# Side-chain swaps in a minibinder against a Clostridium sigma subunit

The target is RNA polymerase subunit sigma from Clostridium.

Target sequence: MDERIKRELALYKLREIENQDMKLKIAELKIGEQLGAMNYDEKIQSSIKCKNNDYIMNEIDSLEKKIKINEISNKRVDNALKRLEDDEAEIIKKVYIEKKSISCASQELFRSRKTIKKLIDKAVKKLKLS

Starting minibinder sequence: SRRANARRRERIIRDFEELSERFEEVARGSTRFLRIYVEAQFAFKLKLDRIDDSDDVSDESNEELERAFENFKRNYRFVRRERRRERRRRRRR

The two are predicted to dock like this:
Amino acid sequence: MDERIKRELALYKLREIENQDMKLKIAELKIGEQLGAMNYDEKIQSSIKCKNNDYIMNEIDSLEKKIKINEISNKRVDNALKRLEDDEAEIIKKVYIEKKSISCASQELFRSRKTIKKLIDKAVKKLKLS
Amino acid sequence: SRRANARRRERIIRDFEELSERFEEVARGSTRFLRIYVEAQFAFKLKLDRIDDSDDVSDESNEELERAFENFKRNYRFVRRERRRERRRRRRR
């Protein structure tokens, strides 16, 4: 149980980056046939264009589905974080989403490492109850 | 001694944290490599959490943690090699 929420937090930023990359790939696919080789004979060209469009639309659909799955997963994390006090949420975001060390978080928040570990334990317990 | 084992533990953790920052930087720009990084980081942290739960500061537990760190380093070296290969291909274009 404890491990699942920590894993979801660890994947949070990756999901944002994946979605940004997938959105760019979708934009490229919508534009990118201009970069293809010149194809000739109108009959053959028409057939090739139709097959390429089907492939492209299937790829776009796949990417949009993956984006939606990532958005849902991160929304669940967002909802779970609403259960935390502000200082607990800030520490969870720094350590698990931004992936800063305990030492780095200690320096940035002006709190001892011991206090940060206690706040993390408190926050993780709150996240489990859900 | 327990004091020496505690210092060894702290060194392993510090080395992991330093390499983890480099690993993320090397993986940046590729979701495939970022996923390798996230999974490798999670695996090491999971091992450390289990050892901390047992309150075990023995030579054996430190060797176990060293092995986990060696696995983490192997993933880092793989990603670093792949990024070097990509940089060389881009320069030749």

Every structure here, and every gain, loss or lack of change in binding, comes from computation rather than measurement.

## Design 1: E17A

The swap E17A, in the binder's first helix, is predicted to bind worse than the starting design, our initial baseline. Glu17 only grazes Ser101 in a target loop, yet the alanine version has no reliable modelled pose. So faint a contact does not explain the loss.

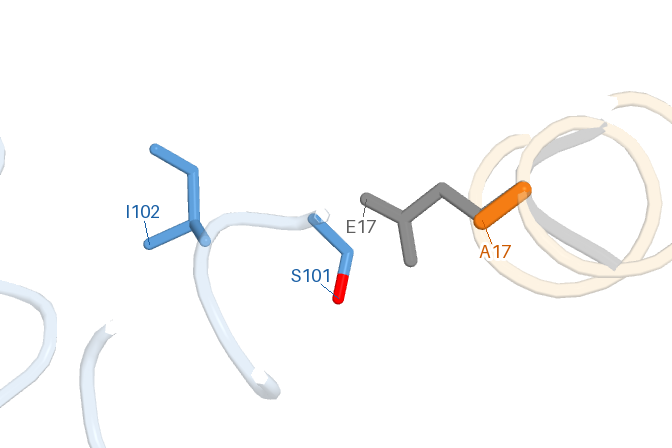
E17A overlaid on the baseline pose near target Ser101 and Ile102, with the old side chain gray, the new one orange and target residues blue. In every panel, a dashed line is a polar contact in that particular model; the description keeps to bonds found in a majority of the models.

## Design 2: R35K

R35K, in the binder's second helix, is expected to reduce affinity. Arg35 lies against target Leu14 and forms a salt bridge with Glu18, although it is also near the like-charged Arg7. Lysine keeps the charge but yields no dependable pose, suggesting that arginine's reach or flat guanidinium group matters too.

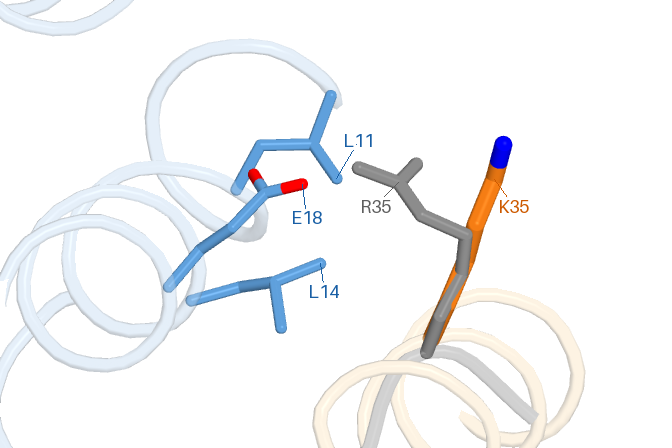
R35K with target Leu11, Leu14 and Glu18.

## Design 3: R35I/D49N

The pair R35I/D49N is predicted to bind worse, and the complex cannot be modelled with confidence. Each swap removes a charge used in a salt bridge: binder Arg35 with target Glu18, and binder Asp49, further along the second helix, with target Lys6. Either could be responsible.

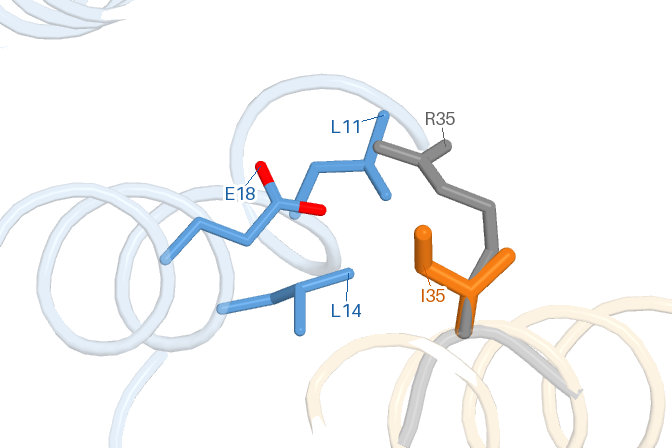
R35I overlaid on the baseline pose beside target Leu11, Leu14 and Glu18.

## Design 4: K45R

K45R, in the second helix, is expected to enhance affinity. Lys45 only brushes target Val95, whereas arginine rests against the target's loop residue Lys99 and hydrogen-bonds to its backbone. Binder Val38 also gains contact with Lys99. Arginine's longer reach and extra hydrogen-bond donors probably help it engage the loop. This design becomes the baseline.

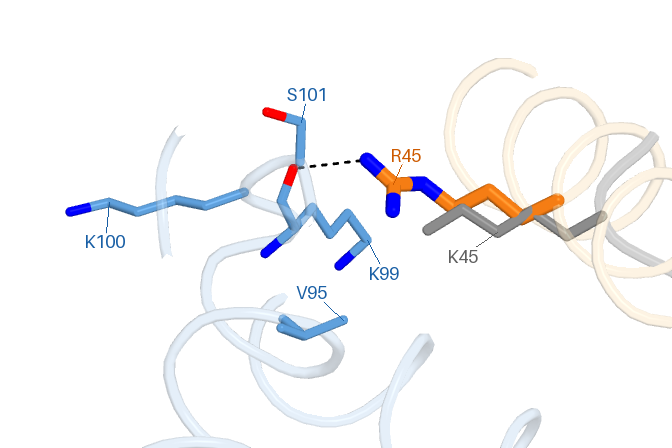
K45R with target Val95, Lys99, Lys100 and Ser101.

## Design 5: E17Y/R45Y

With E17Y/R45Y, the binder is predicted to bind worse. Tyr17 hydrogen-bonds to the backbone of target Lys99 and Ser101. Tyr45 trades arginine's backbone bond for one to Val95 and lies against Val95, Tyr96 and Lys99.

The pose shifts, however. Binder Gln41, Phe42 and Asp52 gain contacts, while Thr31, Val38 and Leu46 lose theirs with target Ile17, Lys99 and Glu3, respectively. The new bonds may come at the expense of the overall fit, though neither tyrosine can be singled out.

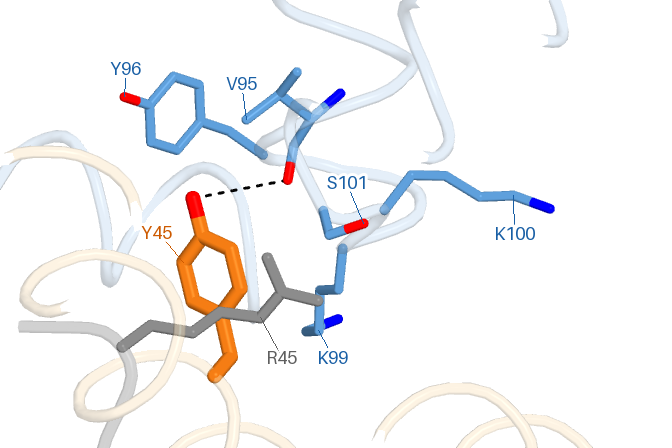
R45Y with target Val95, Tyr96, Lys99, Lys100 and Ser101.

## Design 6: R35N

A large reduction in affinity is expected from R35N, which leaves the binder without a trustworthy pose. Asparagine is short and neutral, so it presumably can neither cover target Leu14 as arginine does nor replace the salt bridge to Glu18.

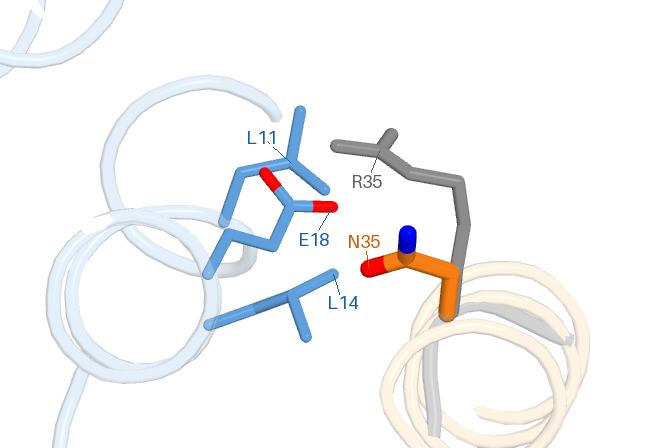
R35N overlaid on the baseline pose beside target Leu11, Leu14 and Glu18.

## Design 7: L34V

L34V, in the second helix, is predicted to bind worse. In the baseline, Leu34 sits against target Ile17. Valine touches Leu14 instead, and binder Thr31 also loses Ile17. Valine is still hydrophobic, but it may be too short to cover this part of the target helix.

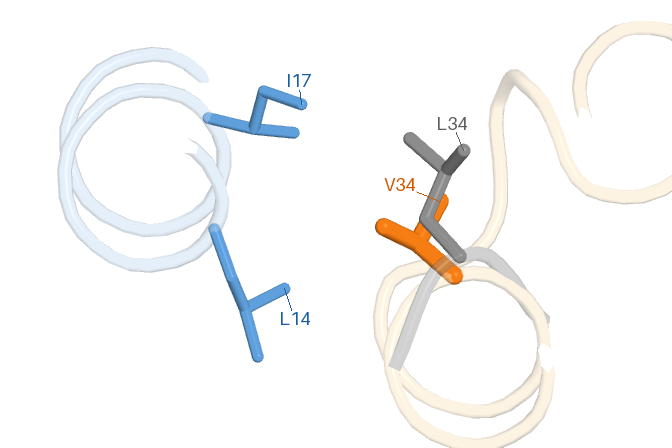
L34V with target Leu14 and Ile17.

## Design 8: Q41H

The second-helix swap Q41H is predicted to bind much better. Histidine, like glutamine, lies against target Lys99, so the differences appear around it. Binder Tyr37 now meets Lys99, Val38 meets Leu11 and Phe42 meets Ala10, although Arg45 gives up its backbone hydrogen bond.

The flat ring may offer lysine's aliphatic stem a better surface and seat the whole helix more snugly. The baseline now carries K45R/Q41H.

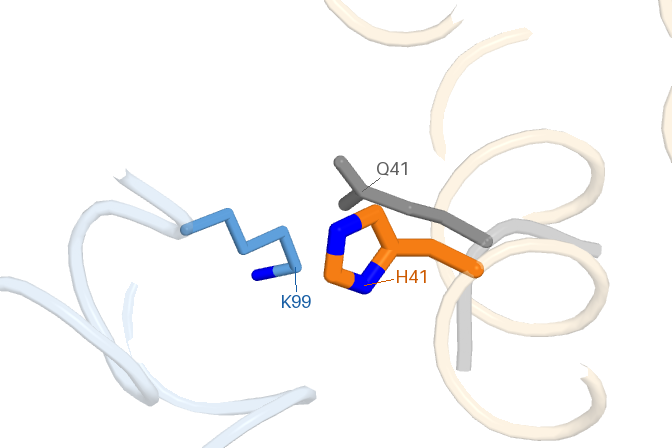
Q41H with target Lys99.

## Design 9: D49K

D49K is expected to reduce affinity sharply. In this baseline, binder Asp49 both pairs with target Lys6 and hydrogen-bonds to Tyr96. Lysine puts a positive charge where a negative one sat beside Lys6 and cannot accept a hydrogen bond, which plausibly explains why no reliable pose emerges.

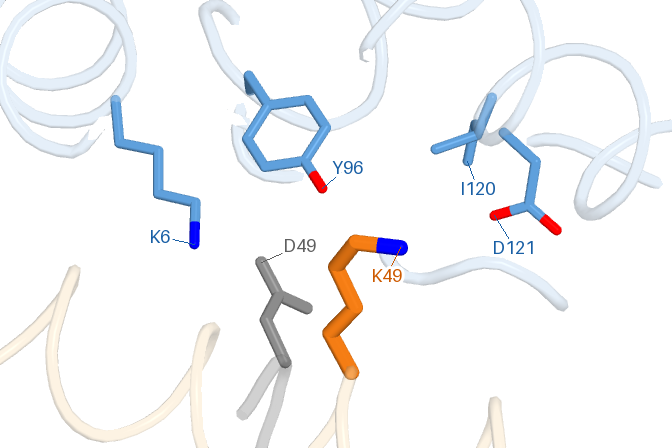
D49K with target Lys6, Tyr96, Ile120 and Asp121.

## Design 10: R22K

R22K, in the first helix, is predicted to bind about as well as the baseline. Neither arginine nor lysine makes lasting contact with the target here, so the exchange that is costly at position 35 appears harmless away from the interface. The baseline keeps Arg22.

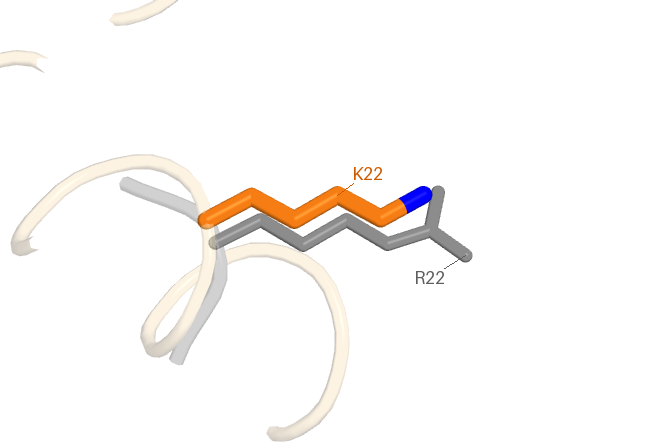
R22K, with no target residue near enough to be drawn.

## Design 11: H41E/L46A

Together, H41E/L46A are predicted to make the design bind much worse. Glu41 hardly reaches target Lys99, despite their opposite charges. Ala46, also in the second helix, only skims target Glu3, which leucine rests against. Binder Glu17, Tyr37 and Val38 lose contact with Ser101, Lys99 and Ala10, respectively. Looser packing is the likely cause, but the share of each swap is unknown.

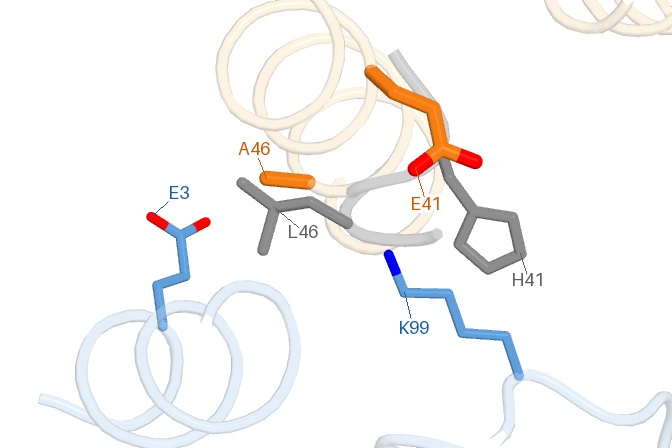
H41E/L46A with target Glu3 and Lys99.

## Design 12: R35I

On its own, R35I is expected to reduce affinity greatly, and again the pose is uncertain. Isoleucine could in principle suit target Leu14, but it offers Glu18 nothing. Taken with the lysine and asparagine results, this suggests that the site needs arginine's combination of length, shape and charge.

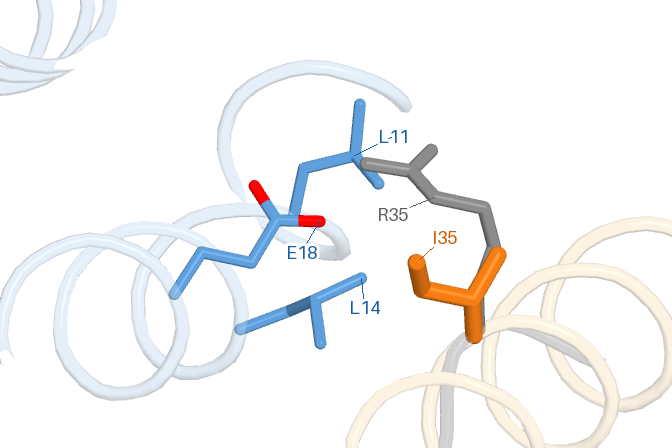
R35I overlaid on the baseline pose next to target Leu11, Leu14 and Glu18.

## Design 13: D49V

The D49V design is predicted to bind far worse, with no dependable placement on the target. Valine can form neither the salt bridge to target Lys6 nor the hydrogen bond to Tyr96. Since it adds no repelling charge, losing aspartate's interactions may be damaging enough by itself.

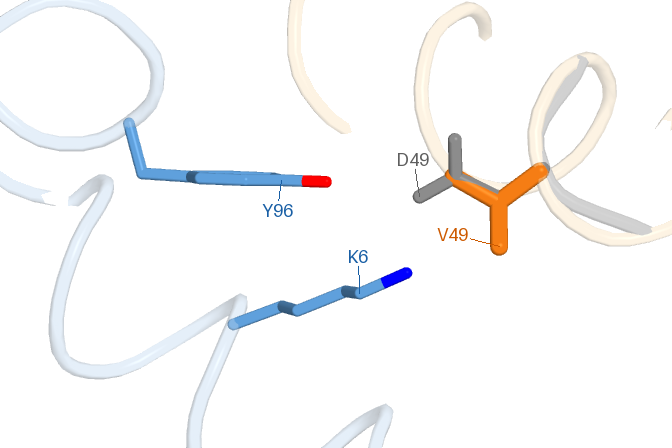
D49V overlaid on the baseline pose beside target Lys6 and Tyr96.

## Design 14: E39W/D49T

A steep fall in affinity is expected for E39W/D49T, and no convincing complex forms in the model. Bulky tryptophan replaces the second-helix glutamate that pairs with target Arg7, while neutral threonine removes the partner of Lys6. The sensitivity of position 49 could account for the result, so tryptophan's own effect remains unknown.

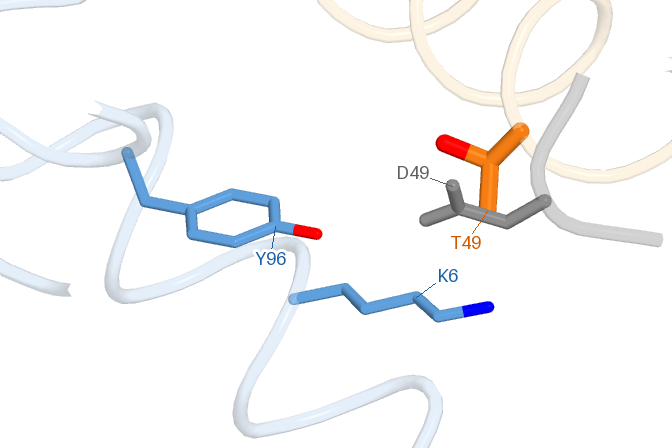
D49T with target Lys6 and Tyr96.

## Design 15: T31K

T31K, early in the second helix, is predicted to bind worse. Thr31 lies against target Ile17 and Glu18. Lysine keeps both contacts and adds packing and a salt bridge with Asp21, so the contacts do not explain the outcome. One possibility is that restraining and partly desolvating a flexible lysine costs more than the bridge returns.

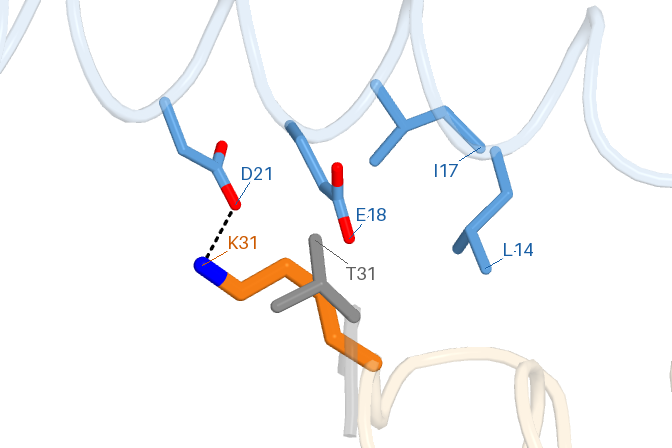
T31K with target Leu14, Ile17, Glu18 and Asp21.

## Design 16: E39Q

E39Q is expected to leave affinity essentially unchanged. Glutamine loses the salt bridge to target Arg7 and makes no steady contact in its place, and binder Thr31 slips off Ile17. This bridge therefore seems dispensable. The Thr31 contact may be as well, so its loss elsewhere is weak evidence of a cause. The baseline keeps Glu39.

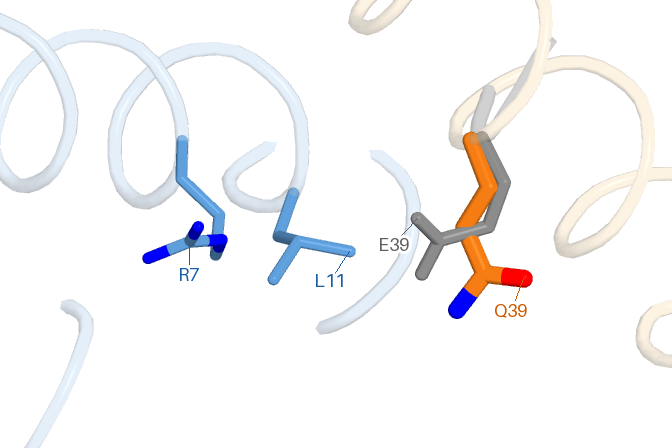
E39Q with target Arg7 and Leu11.

## Design 17: L46N

With L46N, the design is predicted to bind much worse. Leucine's packing against target Glu3 gives way to a hydrogen bond with the same residue, and binder Thr31 again loses Ile17. The bond apparently cannot replace leucine's nonpolar bulk, a reading that also fits the earlier design containing L46A.

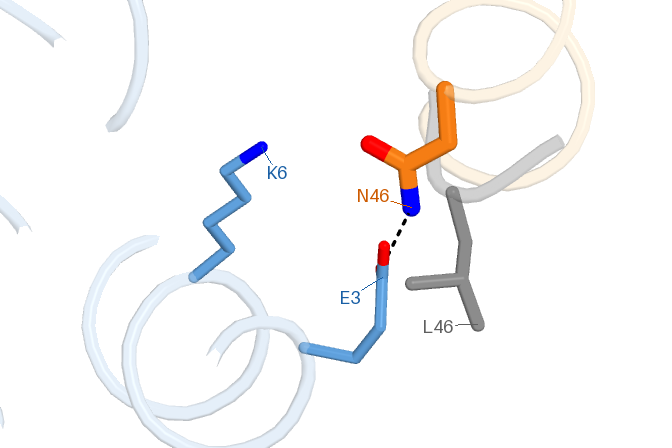
L46N with target Glu3 and Lys6.

## Design 18: L34D

L34D is expected to reduce affinity. Like valine, aspartate touches target Leu14 instead of Ile17, and binder Thr31 loses Ile17 too. A carboxylate is a poor match for these hydrophobic residues, but the similar result with valine points to the loss of leucine's size and shape as the shared problem.

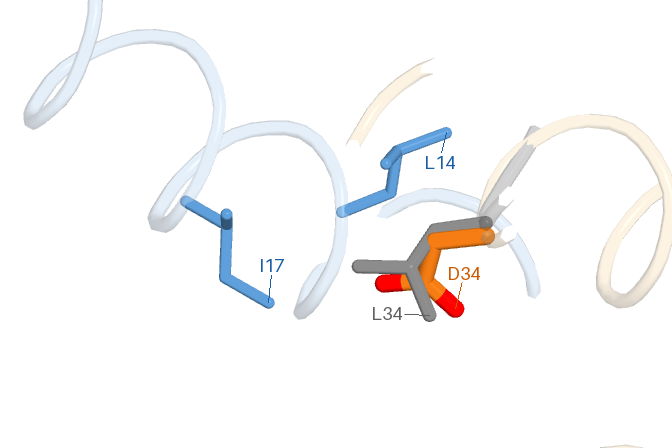
L34D with target Leu14 and Ile17.

## Design 19: F42L/D53R

The second-helix pair F42L/D53R is predicted to bind better. Leu42 retains phenylalanine's contacts with target Lys6, Arg7 and Ala10. Asp53 sits near the like-charged target Asp2, whereas Arg53 has no steady partner. Binder Leu46 gains packing against Lys6, and Asp52 gains a salt bridge with Lys117.

A smaller side chain at 42 may let the helices settle together, and the swap at 53 may relieve repulsion, but their effects cannot be separated. Both enter the baseline.

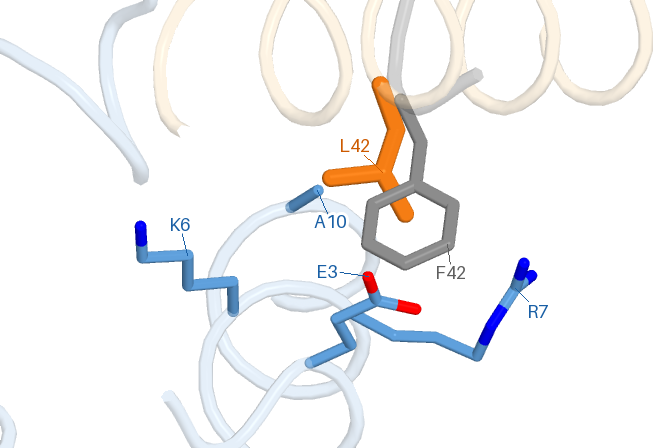
F42L with target Glu3, Lys6, Arg7 and Ala10.

## The resulting binder

The best design overall carries Q41H/F42L/K45R/D53R. It is predicted to bind far better than the starting design, and its interface is modelled with confidence.

Final sequence: SRRANARRRERIIRDFEELSERFEEVARGSTRFLRIYVEAHLAFRLKLDRIDRSDDVSDESNEELERAFENFKRNYRFVRRERRRERRRRRRR

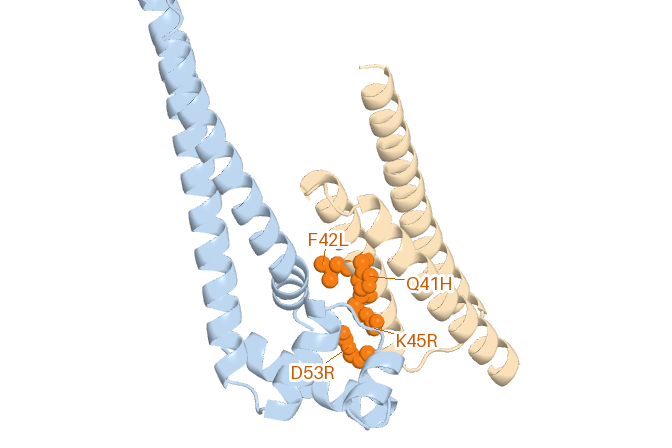
The whole final complex, with the target pale blue, the binder pale orange and the side chains that differ from the start as orange spheres.

## What this target wants from a binder

The predictions favor a binder whose second helix lies along the target from Glu3 to Glu18 while also meeting Tyr96 and the Lys99 loop. Two charged binder residues appear to anchor it: Arg35, against target Leu14 and Glu18, and Asp49, against target Lys6 and Tyr96. Every replacement tried at either position is predicted to bind worse, even lysine for arginine.

Between these anchors, the models favor close packing, often against the stems of charged target residues. That means histidine at binder position 41 against Lys99, and leucine at 46 against Glu3 and Lys6. Arginine is preferred to lysine at 45, where it ends up against Tyr96. Leucine at 42 and arginine at 53 are supported only as a pair. Binder Tyr37 and Val38 add packing, and Arg50 and Asp52 form salt bridges with target Glu3 and Lys117, but none of these is varied here.

Toward the start of the helix, the predictions favor threonine over lysine at 31 and leucine over shorter residues at 34, although Leu34 is not among the final contacts. In the first helix they favor keeping Glu17, beside target Ser101. Glutamine at 39 and lysine at 22 are tolerated.

The swaps to avoid are those that disturb either anchor or shrink the leucines at 34 and 46. A new hydrogen bond or salt bridge is not sufficient reason for a swap, since several designs gain one and are still predicted to bind worse.